Student: One arginine stands out on the helices of prefoldin subunit beta, from an unclassified Methanosphaera: a long, positively charged side chain with nonpolar neighbors close by. A 94-residue minibinder is docked over it. Here are the two chains, each numbered from its first residue.
Target: MDMPQNVQEQLNQFQQVQQQAQSIAMQKQTVTLQINEAKKALDELSKTDDDRDVYRTSGPLLIKTTKADSESELKDNIEMLEIRQKTIEKQEKRIASRLEELQESLQSAMNQMQQ
Starting binder: SMREEVRELRRQVEEVRAVATTPVARELASRIRELADKGLGTEDSDKAGLGAVAQEADALWEQTFRSGVPLNDQIRKLLKILSLLIMVLQEAAS

The predicted pose of the binder on its target:
């Protein structure tokens, strides 16, 4: 079916924004999982003795550290990820609004084709 | 006051860049500084331009996070600053 160029451009935009919505949903899922994993690790660490040996990975290396340093790193990591989560949530709202706009514009353009 | 917020974030990036301990942290800081400068060089009325800078900043965040670079204190601080920059630019572009 031959479509007018403006309708085809709006359809292309709609599909592009839809792919962005899928991408942002995946990013949100990843960040949320990592926040929950970091909070779980922080909770488990709070239940250990202060003198317990703590290790972290760095590439192929296992590096000895302290409970205090590990708690500080986990809290800072959570803070970084929570700020990112807020950014993603704002992007999600804008994408949803943009999809609604494109859907209405596409419907209007298609209705004009039938006239 | 988008400009005041961007200038403050730029200052914080420069503080990290000045004491960067790895080439990765120094390069990330330089790239964030460049994005802040693009934002400052974009007129407040140029919403599309501000949005484009925000998109570049967002891509940098994702590229850095997905690259597998070890998240040391400096990288985490730079990513926090970058997230805040993205939010300021997106708000200004809306």
């Amino acid at each position: 079916m031959d479509m007018p160029q403006n309708v085809q451009e709006q359809l292309n935009q709609f599909q592009q924004v839809q792919q962005q919505a899928q991408s942002i949903a995946m990013q949100k899922q990843t960040v949320t999982l990592q926040i929950n994993e970091a909070k779980k690790a922080l909770d488990e660490l709070s239940k250990t003795d202060d003198d317990r040996d703590v290790y972290r990975t760095s590439g192929p290396l296992l590096i000895k550290t302290t409970k205090a340093d590990s708690e500080s790193e986990l809290k800072d990591n959570i803070e970084m990820l929570e700020i990112r989560q807020k950014t993603i949530e704002k992007q999600e709202k804008r994408i949803a609004s943009r999809l609604e706009e494109l859907q209405e514009s596409l419907q209007s353009a298609m209705n004009q084709m039938q006239q | 006051s988008m400009r005041e917020e961007v200038r403050e974030l730029r200052r914080q990036v420069e503080e990290v860049r000045a004491v960067a301990t790895t080439p990765v942290a120094r390069e990330l800081a330089s790239r964030i500084r460049e994005l802040a400068d693009k934002g400052l060089g974009t007129e407040d009325s140029d919403k599309a331009g501000l949005g484009a800078v925000a998109q570049e900043a967002d891509a940098l965040w994702e590229q850095t996070f997905r690259s597998g670079v070890p998240l040391n204190d400096q990288i985490r601080k730079l990513l926090k600053i970058l997230s805040l920059l993205i939010m300021v630019l997106q708000e200004a572009a809306s």
Which arginine is it, and what meets it?

Tutor: It is the target's Arg84. In the starting model, the binder's Asp58 and Glu62 form salt bridges with it, and the binder's Trp61 lies against it. Nearby, the binder's Phe65 packs on the target's Gln34 and Leu81, while the binder's Arg76 forms a salt bridge with the target's Asp76. One caution covers everything that follows: the structures and the direction of each binding change come from computation, and no experiment has confirmed them.

Student: The first trial is Gln90Tyr, on the binder's last helix. Gln90 packs on the target's Gln91 and hydrogen-bonds to its Arg94. If you can, please tell me: with this variant, does the binder become less sticky toward the target?

Tutor: No, it is predicted to be about equally sticky, so the starting design remains the template. Tyr90 hydrogen-bonds to the target's Gln91 and packs on Gln91 and Arg94. The likely reason is that tyrosine, also able to hydrogen-bond, keeps the same two neighbors.

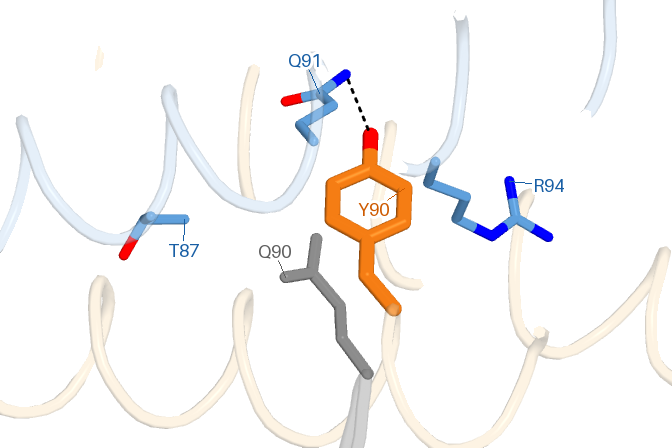
Gln90Tyr beside the target's Thr87, Gln91 and Arg94, with the old side chain in gray, the new one in orange and the target's residues in blue. These views use one predicted model apiece and draw its polar contacts as dashes; only those that persist from model to model count as bonds in the text.

Student: Next comes Glu5Arg + Trp61Phe. Glu5, on the first helix, has no steady target contact; Trp61, on the third, packs on the target's Arg84. Gain, loss or no change?

Tutor: A gain, by prediction, and this pair becomes the template. Arg5 still has no steady contact. Phe61 packs on the target's Met80, Leu81 and Arg84, and the pose shifts: Asp58 now also packs on Gln27, Glu62 trades its Arg84 salt bridge for a hydrogen bond to Gln34, and Pro70 packs on Arg56. Phe61's added nonpolar contacts may help, but the trial cannot separate the two substitutions.

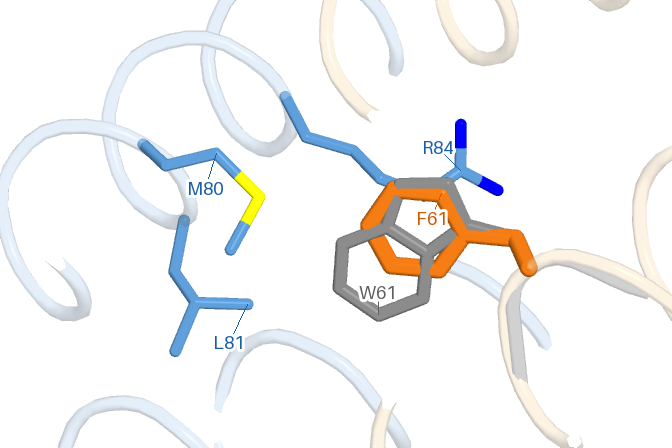
Trp61Phe near the target's Met80, Leu81 and Arg84, with the old binder laid onto the new pose.

Student: From that template, take Phe61Ile + Ile86Ala. Phe61 packs on the target's Met80, Leu81 and Arg84, while Ile86 only grazes Gln27 and Arg84. May I ask whether this variant binds the target less or more avidly than the template?

Tutor: About equally avidly, according to the prediction, so the template stays. The pose is different, with Ile61 packing on the target's Thr87 and Ala86 just reaching Lys90. Both new side chains are still nonpolar, which may be part of the reason, though either one could be masking an effect of the other.

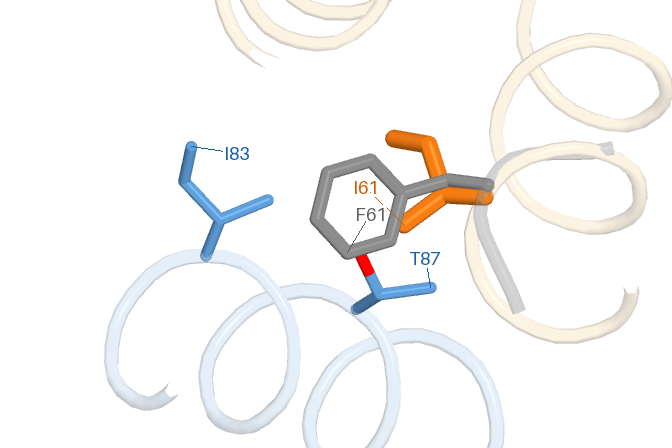
Phe61Ile near the target's Ile83 and Thr87, with the old binder laid onto the new pose.

Student: Now Phe61Leu alone, giving up the same contacts with the target's Met80, Leu81 and Arg84. Give a verdict: tighter, looser or same binding?

Tutor: Much looser, the model predicts, and the template is unchanged. The pose differs again, and Leu61 packs on the target's Ile83. Losing the aromatic ring may matter, but the contacts do not explain why leucine fares so much worse here than isoleucine did alongside Ile86Ala.

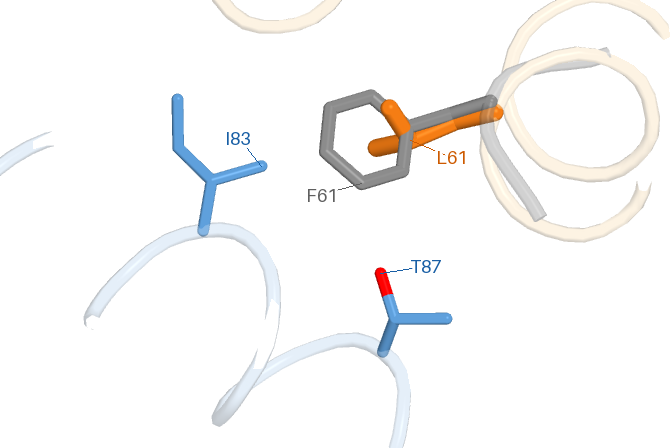
Phe61Leu near the target's Ile83 and Thr87, with the old binder laid onto the new pose.

Student: And Phe61Gln, which puts a polar side chain where phenylalanine packs on the target's Met80, Leu81 and Arg84? Does the binder become less sticky?

Tutor: Yes, far less sticky, by prediction, so the template holds. Gln61 hydrogen-bonds to the target's Arg84 and Thr87 and packs on Thr87. In the shifted pose, Asp58 no longer packs on Gln27, Glu62 loses its hydrogen bond to Gln34, and Phe65 stops packing on Gln34. My inference is that a polar side chain is a poor substitute for a ring that packs on Met80 and Leu81.

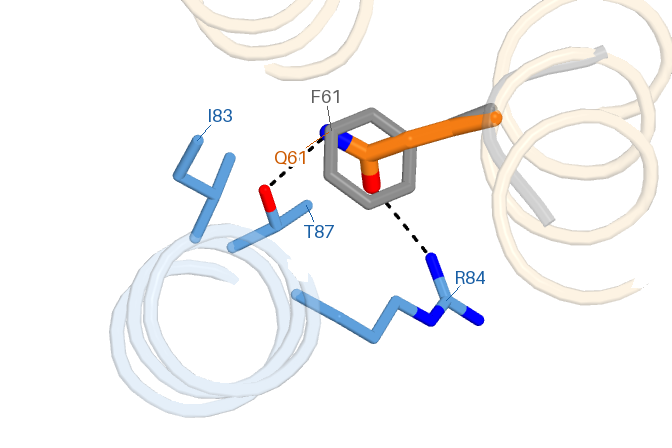
Phe61Gln near the target's Ile83, Arg84 and Thr87, with the old binder laid onto the new pose.

Student: The next trial is Leu71Val + Ser94Lys, both in loops. Leu71 sits at the fringe of the target's Glu73, Asn77 and Met80, and Ser94 hydrogen-bonds to Arg94. Gain, loss or no change?

Tutor: A large loss is predicted, and the template stays. The model cannot place this variant reliably on the target, so there are no new contacts to read. Lysine would bring a positive charge toward the target's Arg94, a plausible source of repulsion, but the valine could be responsible too.

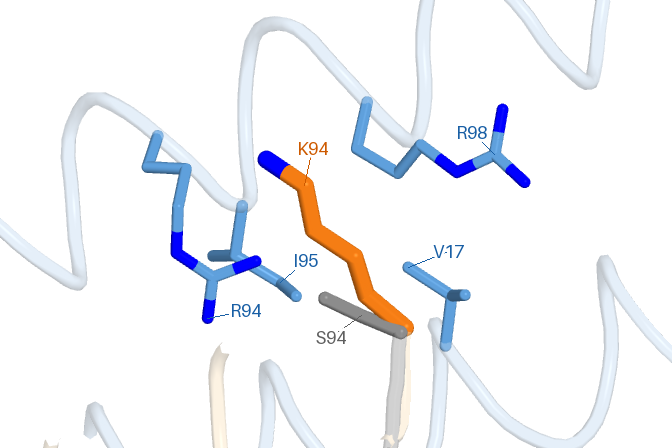
Ser94Lys near the target's Val17, Arg94, Ile95 and Arg98, with the variant laid onto the earlier design's pose.

Student: Ala48Gly + Ser83Trp is next. Ala48 lies at the edge of the target's Gln16; Ser83 packs on and hydrogen-bonds to Arg84. Is this variant less or more avid than the template?

Tutor: Much less avid, by prediction, so it is not carried forward. Again there is no dependable placement from which to list contacts. Tryptophan is far bulkier than serine and may not fit beside Arg84, though the glycine came with it and the blame cannot be assigned.

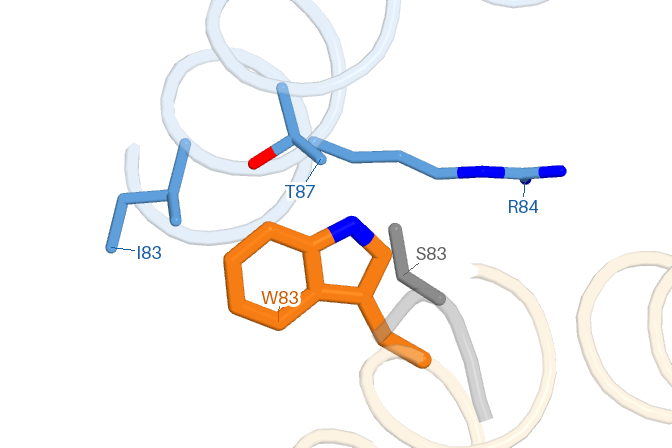
Ser83Trp near the target's Ile83, Arg84 and Thr87.

Student: Phe65Tyr adds one hydroxyl group to a ring that packs on the target's Gln34, Met80 and Leu81. What is the verdict: tighter, looser or same binding?

Tutor: Tighter, the prediction says, and Tyr65 joins the template. It packs on the same three residues, so the contact list does not explain the gain. Tyrosine keeps the aromatic ring, and its added polarity may suit a surface where Gln34 sits beside nonpolar residues.

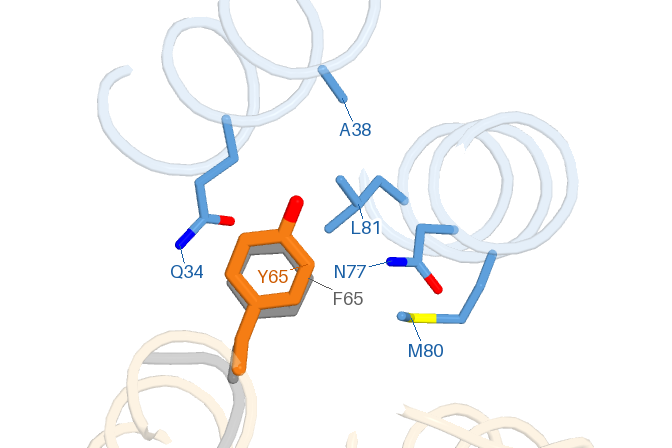
Phe65Tyr near the target's Gln34, Ala38, Asn77, Met80 and Leu81.

Student: With that template, consider Ser83Ala + Gln90Glu. Ser83 packs on and hydrogen-bonds to the target's Arg84; Gln90 packs on Ile24 and hydrogen-bonds to Gln27 and Gln91. Does the binder become less sticky?

Tutor: Yes, much less sticky, by prediction, and the template stays. Glu90 gains a salt bridge with the target's Arg94 and packs on Gln91, while Ala83 keeps only a backbone hydrogen bond, to Thr87. The pose shifts, and Phe61 no longer packs on Met80 or Leu81. That lost nonpolar packing may outweigh the new salt bridge, but the two substitutions cannot be told apart.

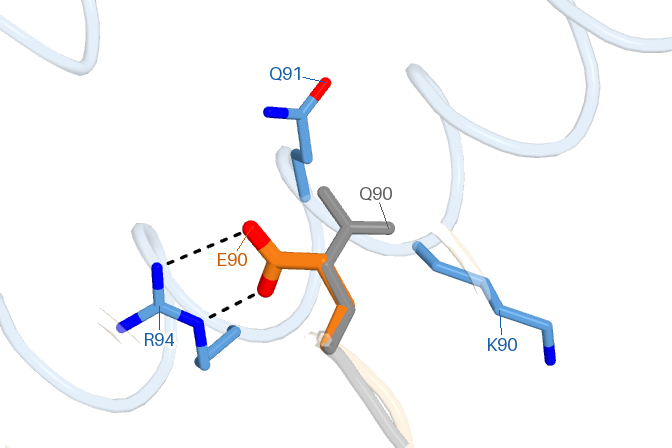
Gln90Glu near the target's Lys90, Gln91 and Arg94, with the old binder laid onto the new pose.

Student: Leu79Val shortens a side chain that packs on the target's Met80. Gain, loss or no change?

Tutor: A loss, as predicted, so leucine stays in the template. Val79 packs on Met80 and also Ile83, so its own contacts do not account for the result. The change in pose might: Asp58 stops packing on Gln27, Pro70 leaves Arg56, and the binder's Arg5 comes near the target's Arg94, placing like charges together.

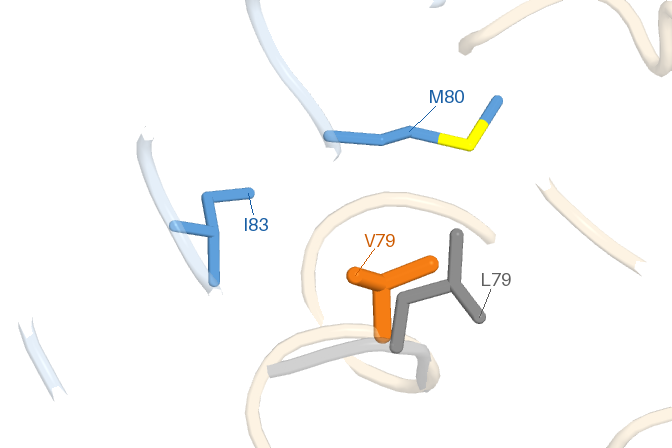
Leu79Val near the target's Met80 and Ile83, with the old binder laid onto the new pose.

Student: Leu71His returns to the loop. In this template Leu71 packs on the target's Asn77, and its backbone hydrogen-bonds to Glu73. Does the variant bind less or more avidly?

Tutor: Less avidly, by prediction, and the template is kept. His71 packs on the target's Arg56 and Glu73, but the backbone hydrogen bond is gone. Next to it, Pro70 stops packing on Arg56 and gains a backbone hydrogen bond to Asn77. Perhaps the more polar histidine cannot make up for what leucine provided.

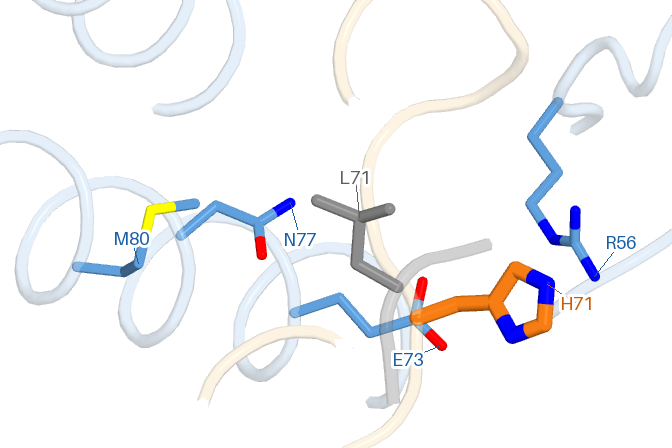
Leu71His near the target's Arg56, Glu73, Asn77 and Met80.

Student: Asp58Gln + Arg76Leu removes two charges. Asp58 packs on the target's Gln27 and forms a salt bridge with Arg84; Arg76 packs on Asp76 and Met80, forms a salt bridge with Asp76 and hydrogen-bonds to Asn77. Tighter, looser or same?

Tutor: Much looser, in the model's prediction, so neither change is kept. The variant has no reliable placement on the target. Each substitution removes a charge that was paired with an opposite one, which probably hurts, but their shares remain unknown.

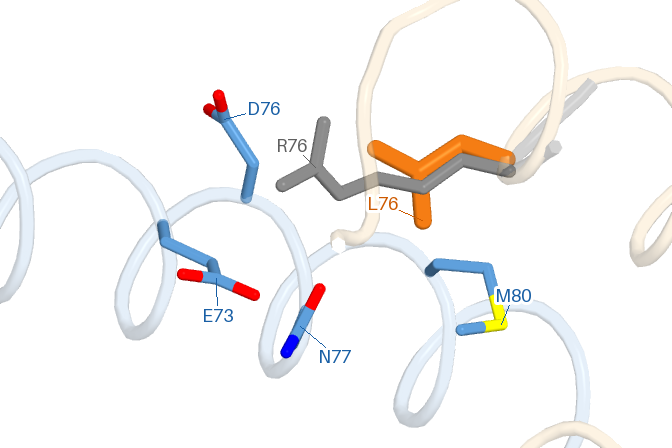
Arg76Leu near the target's Glu73, Asp76, Asn77 and Met80, with the variant laid onto the earlier design's pose.

Student: Arg76Val + Ile86Leu tests the arginine again, with the same contacts to the target's Asp76, Asn77 and Met80 at stake. Ile86 only skims Gln27 and Arg84. Is the binder less sticky?

Tutor: Yes, far less sticky, by prediction, and the template stands. Val76 just reaches Met80, while Leu86 has the same faint contacts as before. Leu71's backbone hydrogen bond to Glu73 and Ser83's hydrogen bond to Arg84 also disappear. Valine cannot offer Asp76 a positive charge, a likely cause, although the trial does not isolate it.

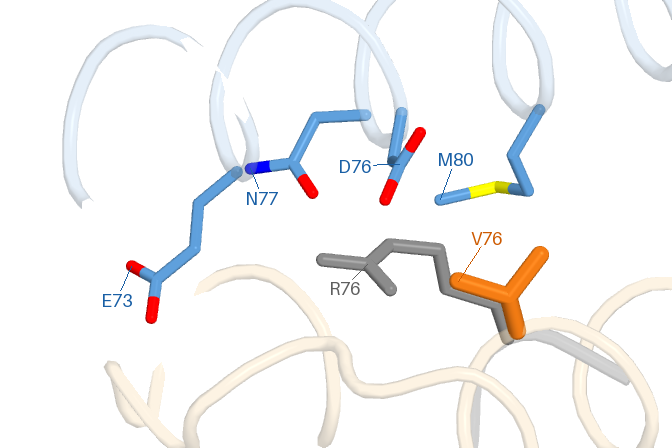
Arg76Val near the target's Glu73, Asp76, Asn77 and Met80.

Student: Asp58Glu + Glu62Lys keeps one acid and reverses the other's charge. Asp58 packs on the target's Gln27 and pairs with Arg84; Glu62 hydrogen-bonds to Gln34. Gain, loss or no change?

Tutor: A large loss is predicted, so the template does not change. No trustworthy pose emerges, and new contacts cannot be given. Lys62 would add a positive charge in the neighborhood of the target's Arg84, which may be unfavorable, but this trial alone does not clear Asp58Glu.

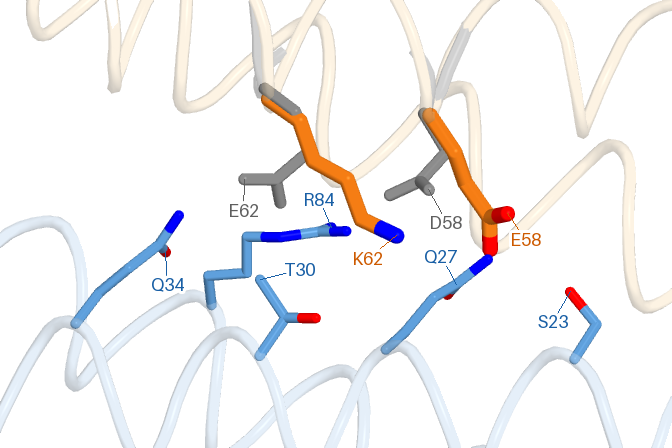
Asp58Glu + Glu62Lys near the target's Ser23, Gln27, Thr30, Gln34 and Arg84, with the variant laid onto the earlier design's pose.

Student: Arg76Tyr + Met87Thr comes next. Arg76 has its charged and polar contacts with the target's Asp76 and Asn77, plus packing on Met80. Met87 packs on Thr87 and Gln91, with a backbone hydrogen bond to Gln91. Less or more avid?

Tutor: Much less avid, by prediction, so the template is retained. Tyr76 hydrogen-bonds to the target's Glu79 and packs on Met80; Thr87 still packs on the target's Thr87 and Gln91 but loses the backbone hydrogen bond. Phe61 also stops packing on Leu81. The missing salt bridge with Asp76 is a reasonable suspect, with Met87Thr a possible contributor.

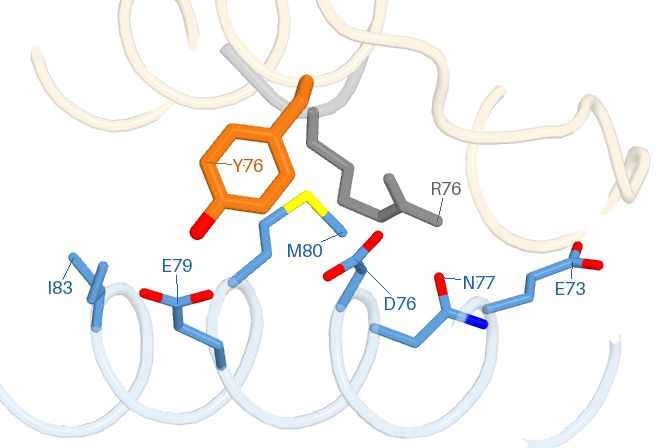
Arg76Tyr near the target's Glu73, Asp76, Asn77, Glu79, Met80 and Ile83.

Student: Gln55Met + Gly68Glu moves toward the edges. Gln55 hydrogen-bonds to the target's Ser23, and Gly68 slightly touches Thr57. What is the verdict on binding: tighter, looser or same?

Tutor: About the same, by prediction, and the template remains as it was. Met55 has no steady target contact, while Glu68 packs on the target's Ser58 and hydrogen-bonds to the backbone of Gly59. The new polar contact may offset the lost one, though the pair hides the separate effects.

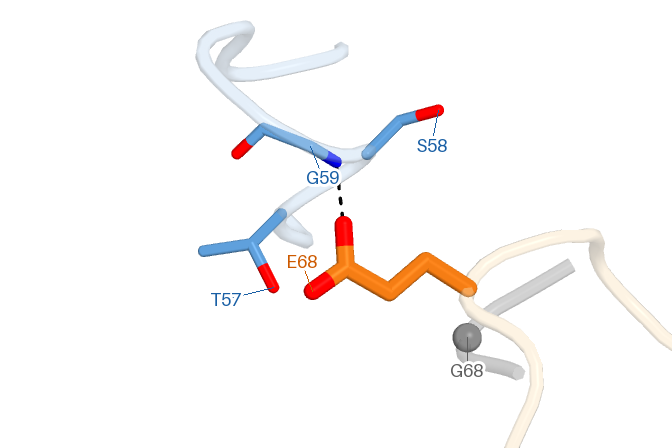
Gly68Glu near the target's Thr57, Ser58 and Gly59.

Student: Finally, Asp58Glu + Met87Glu. Asp58 packs on the target's Gln27 and pairs with Arg84; Met87 packs on Thr87 and Gln91 and has a backbone hydrogen bond to Gln91. Does the binder become less sticky?

Tutor: No, the prediction is about equally sticky, so the template is not replaced. Glu58 keeps both of Asp58's contacts, as its matching charge would suggest. Glu87 still packs on the target's Thr87 and Gln91, hydrogen-bonds to Gln91 and adds a salt bridge with Lys90.

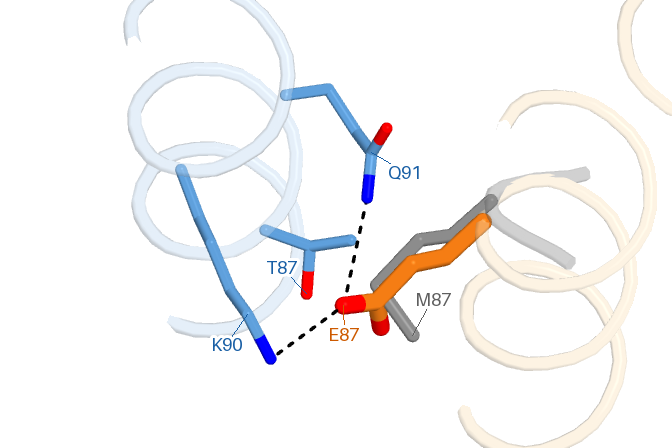
Met87Glu near the target's Thr87, Lys90 and Gln91.

Student: Which design comes out on top, then?

Tutor: The template carrying Glu5Arg, Trp61Phe and Phe65Tyr, which is predicted to bind far better than the starting design.
Final binder: SMRERVRELRRQVEEVRAVATTPVARELASRIRELADKGLGTEDSDKAGLGAVAQEADALFEQTYRSGVPLNDQIRKLLKILSLLIMVLQEAAS

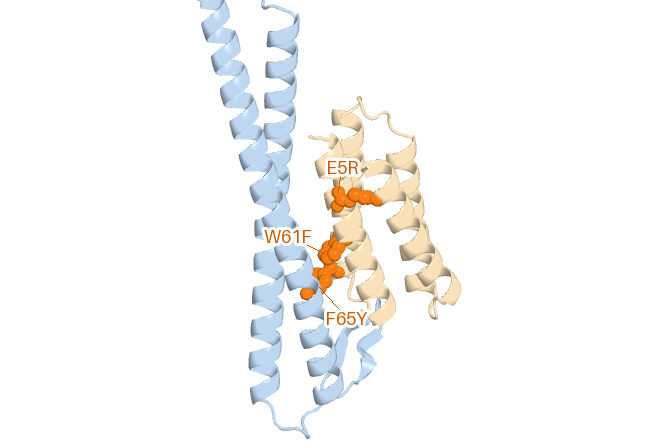
The whole final complex, with the target in pale blue, the binder in pale orange and the side chains that differ from the start as orange spheres.

Student: What does this target want from a binder?

Tutor: The predictions favor an aromatic center framed by charges that match the target. At binder position 61, phenylalanine sits against the target's Met80, Leu81 and Arg84; leucine and glutamine each cost a great deal, though isoleucine held level when paired with Ile86Ala. At 65, tyrosine is favored over phenylalanine. Leucine is preferred at 79 over valine, and at 71 over histidine.

Around that center, the target's Asp76 calls for a positive side chain. Arg76 supplies it, and leucine, valine and tyrosine there all came with large predicted losses, each alongside a second substitution. The target's Arg84 calls for an acid at 58, where glutamate looks acceptable in one pair, and probably for no added positive charge at 62. Ser83 also seems worth keeping beside Arg84, since both pairs that replaced it lost heavily.

The outer positions look more forgiving. Tyrosine at 90 was level in the starting design, and glutamate at 87 and the changes at 55 and 68 were level within their pairs. What to avoid, on these predictions, is a polar side chain at 61, the loss of the positive charge at 76, and, more tentatively, a lysine near the target's Arg84 or Arg94. A new hydrogen bond or salt bridge is no guarantee of a gain if the pose shifts and the central packing is lost.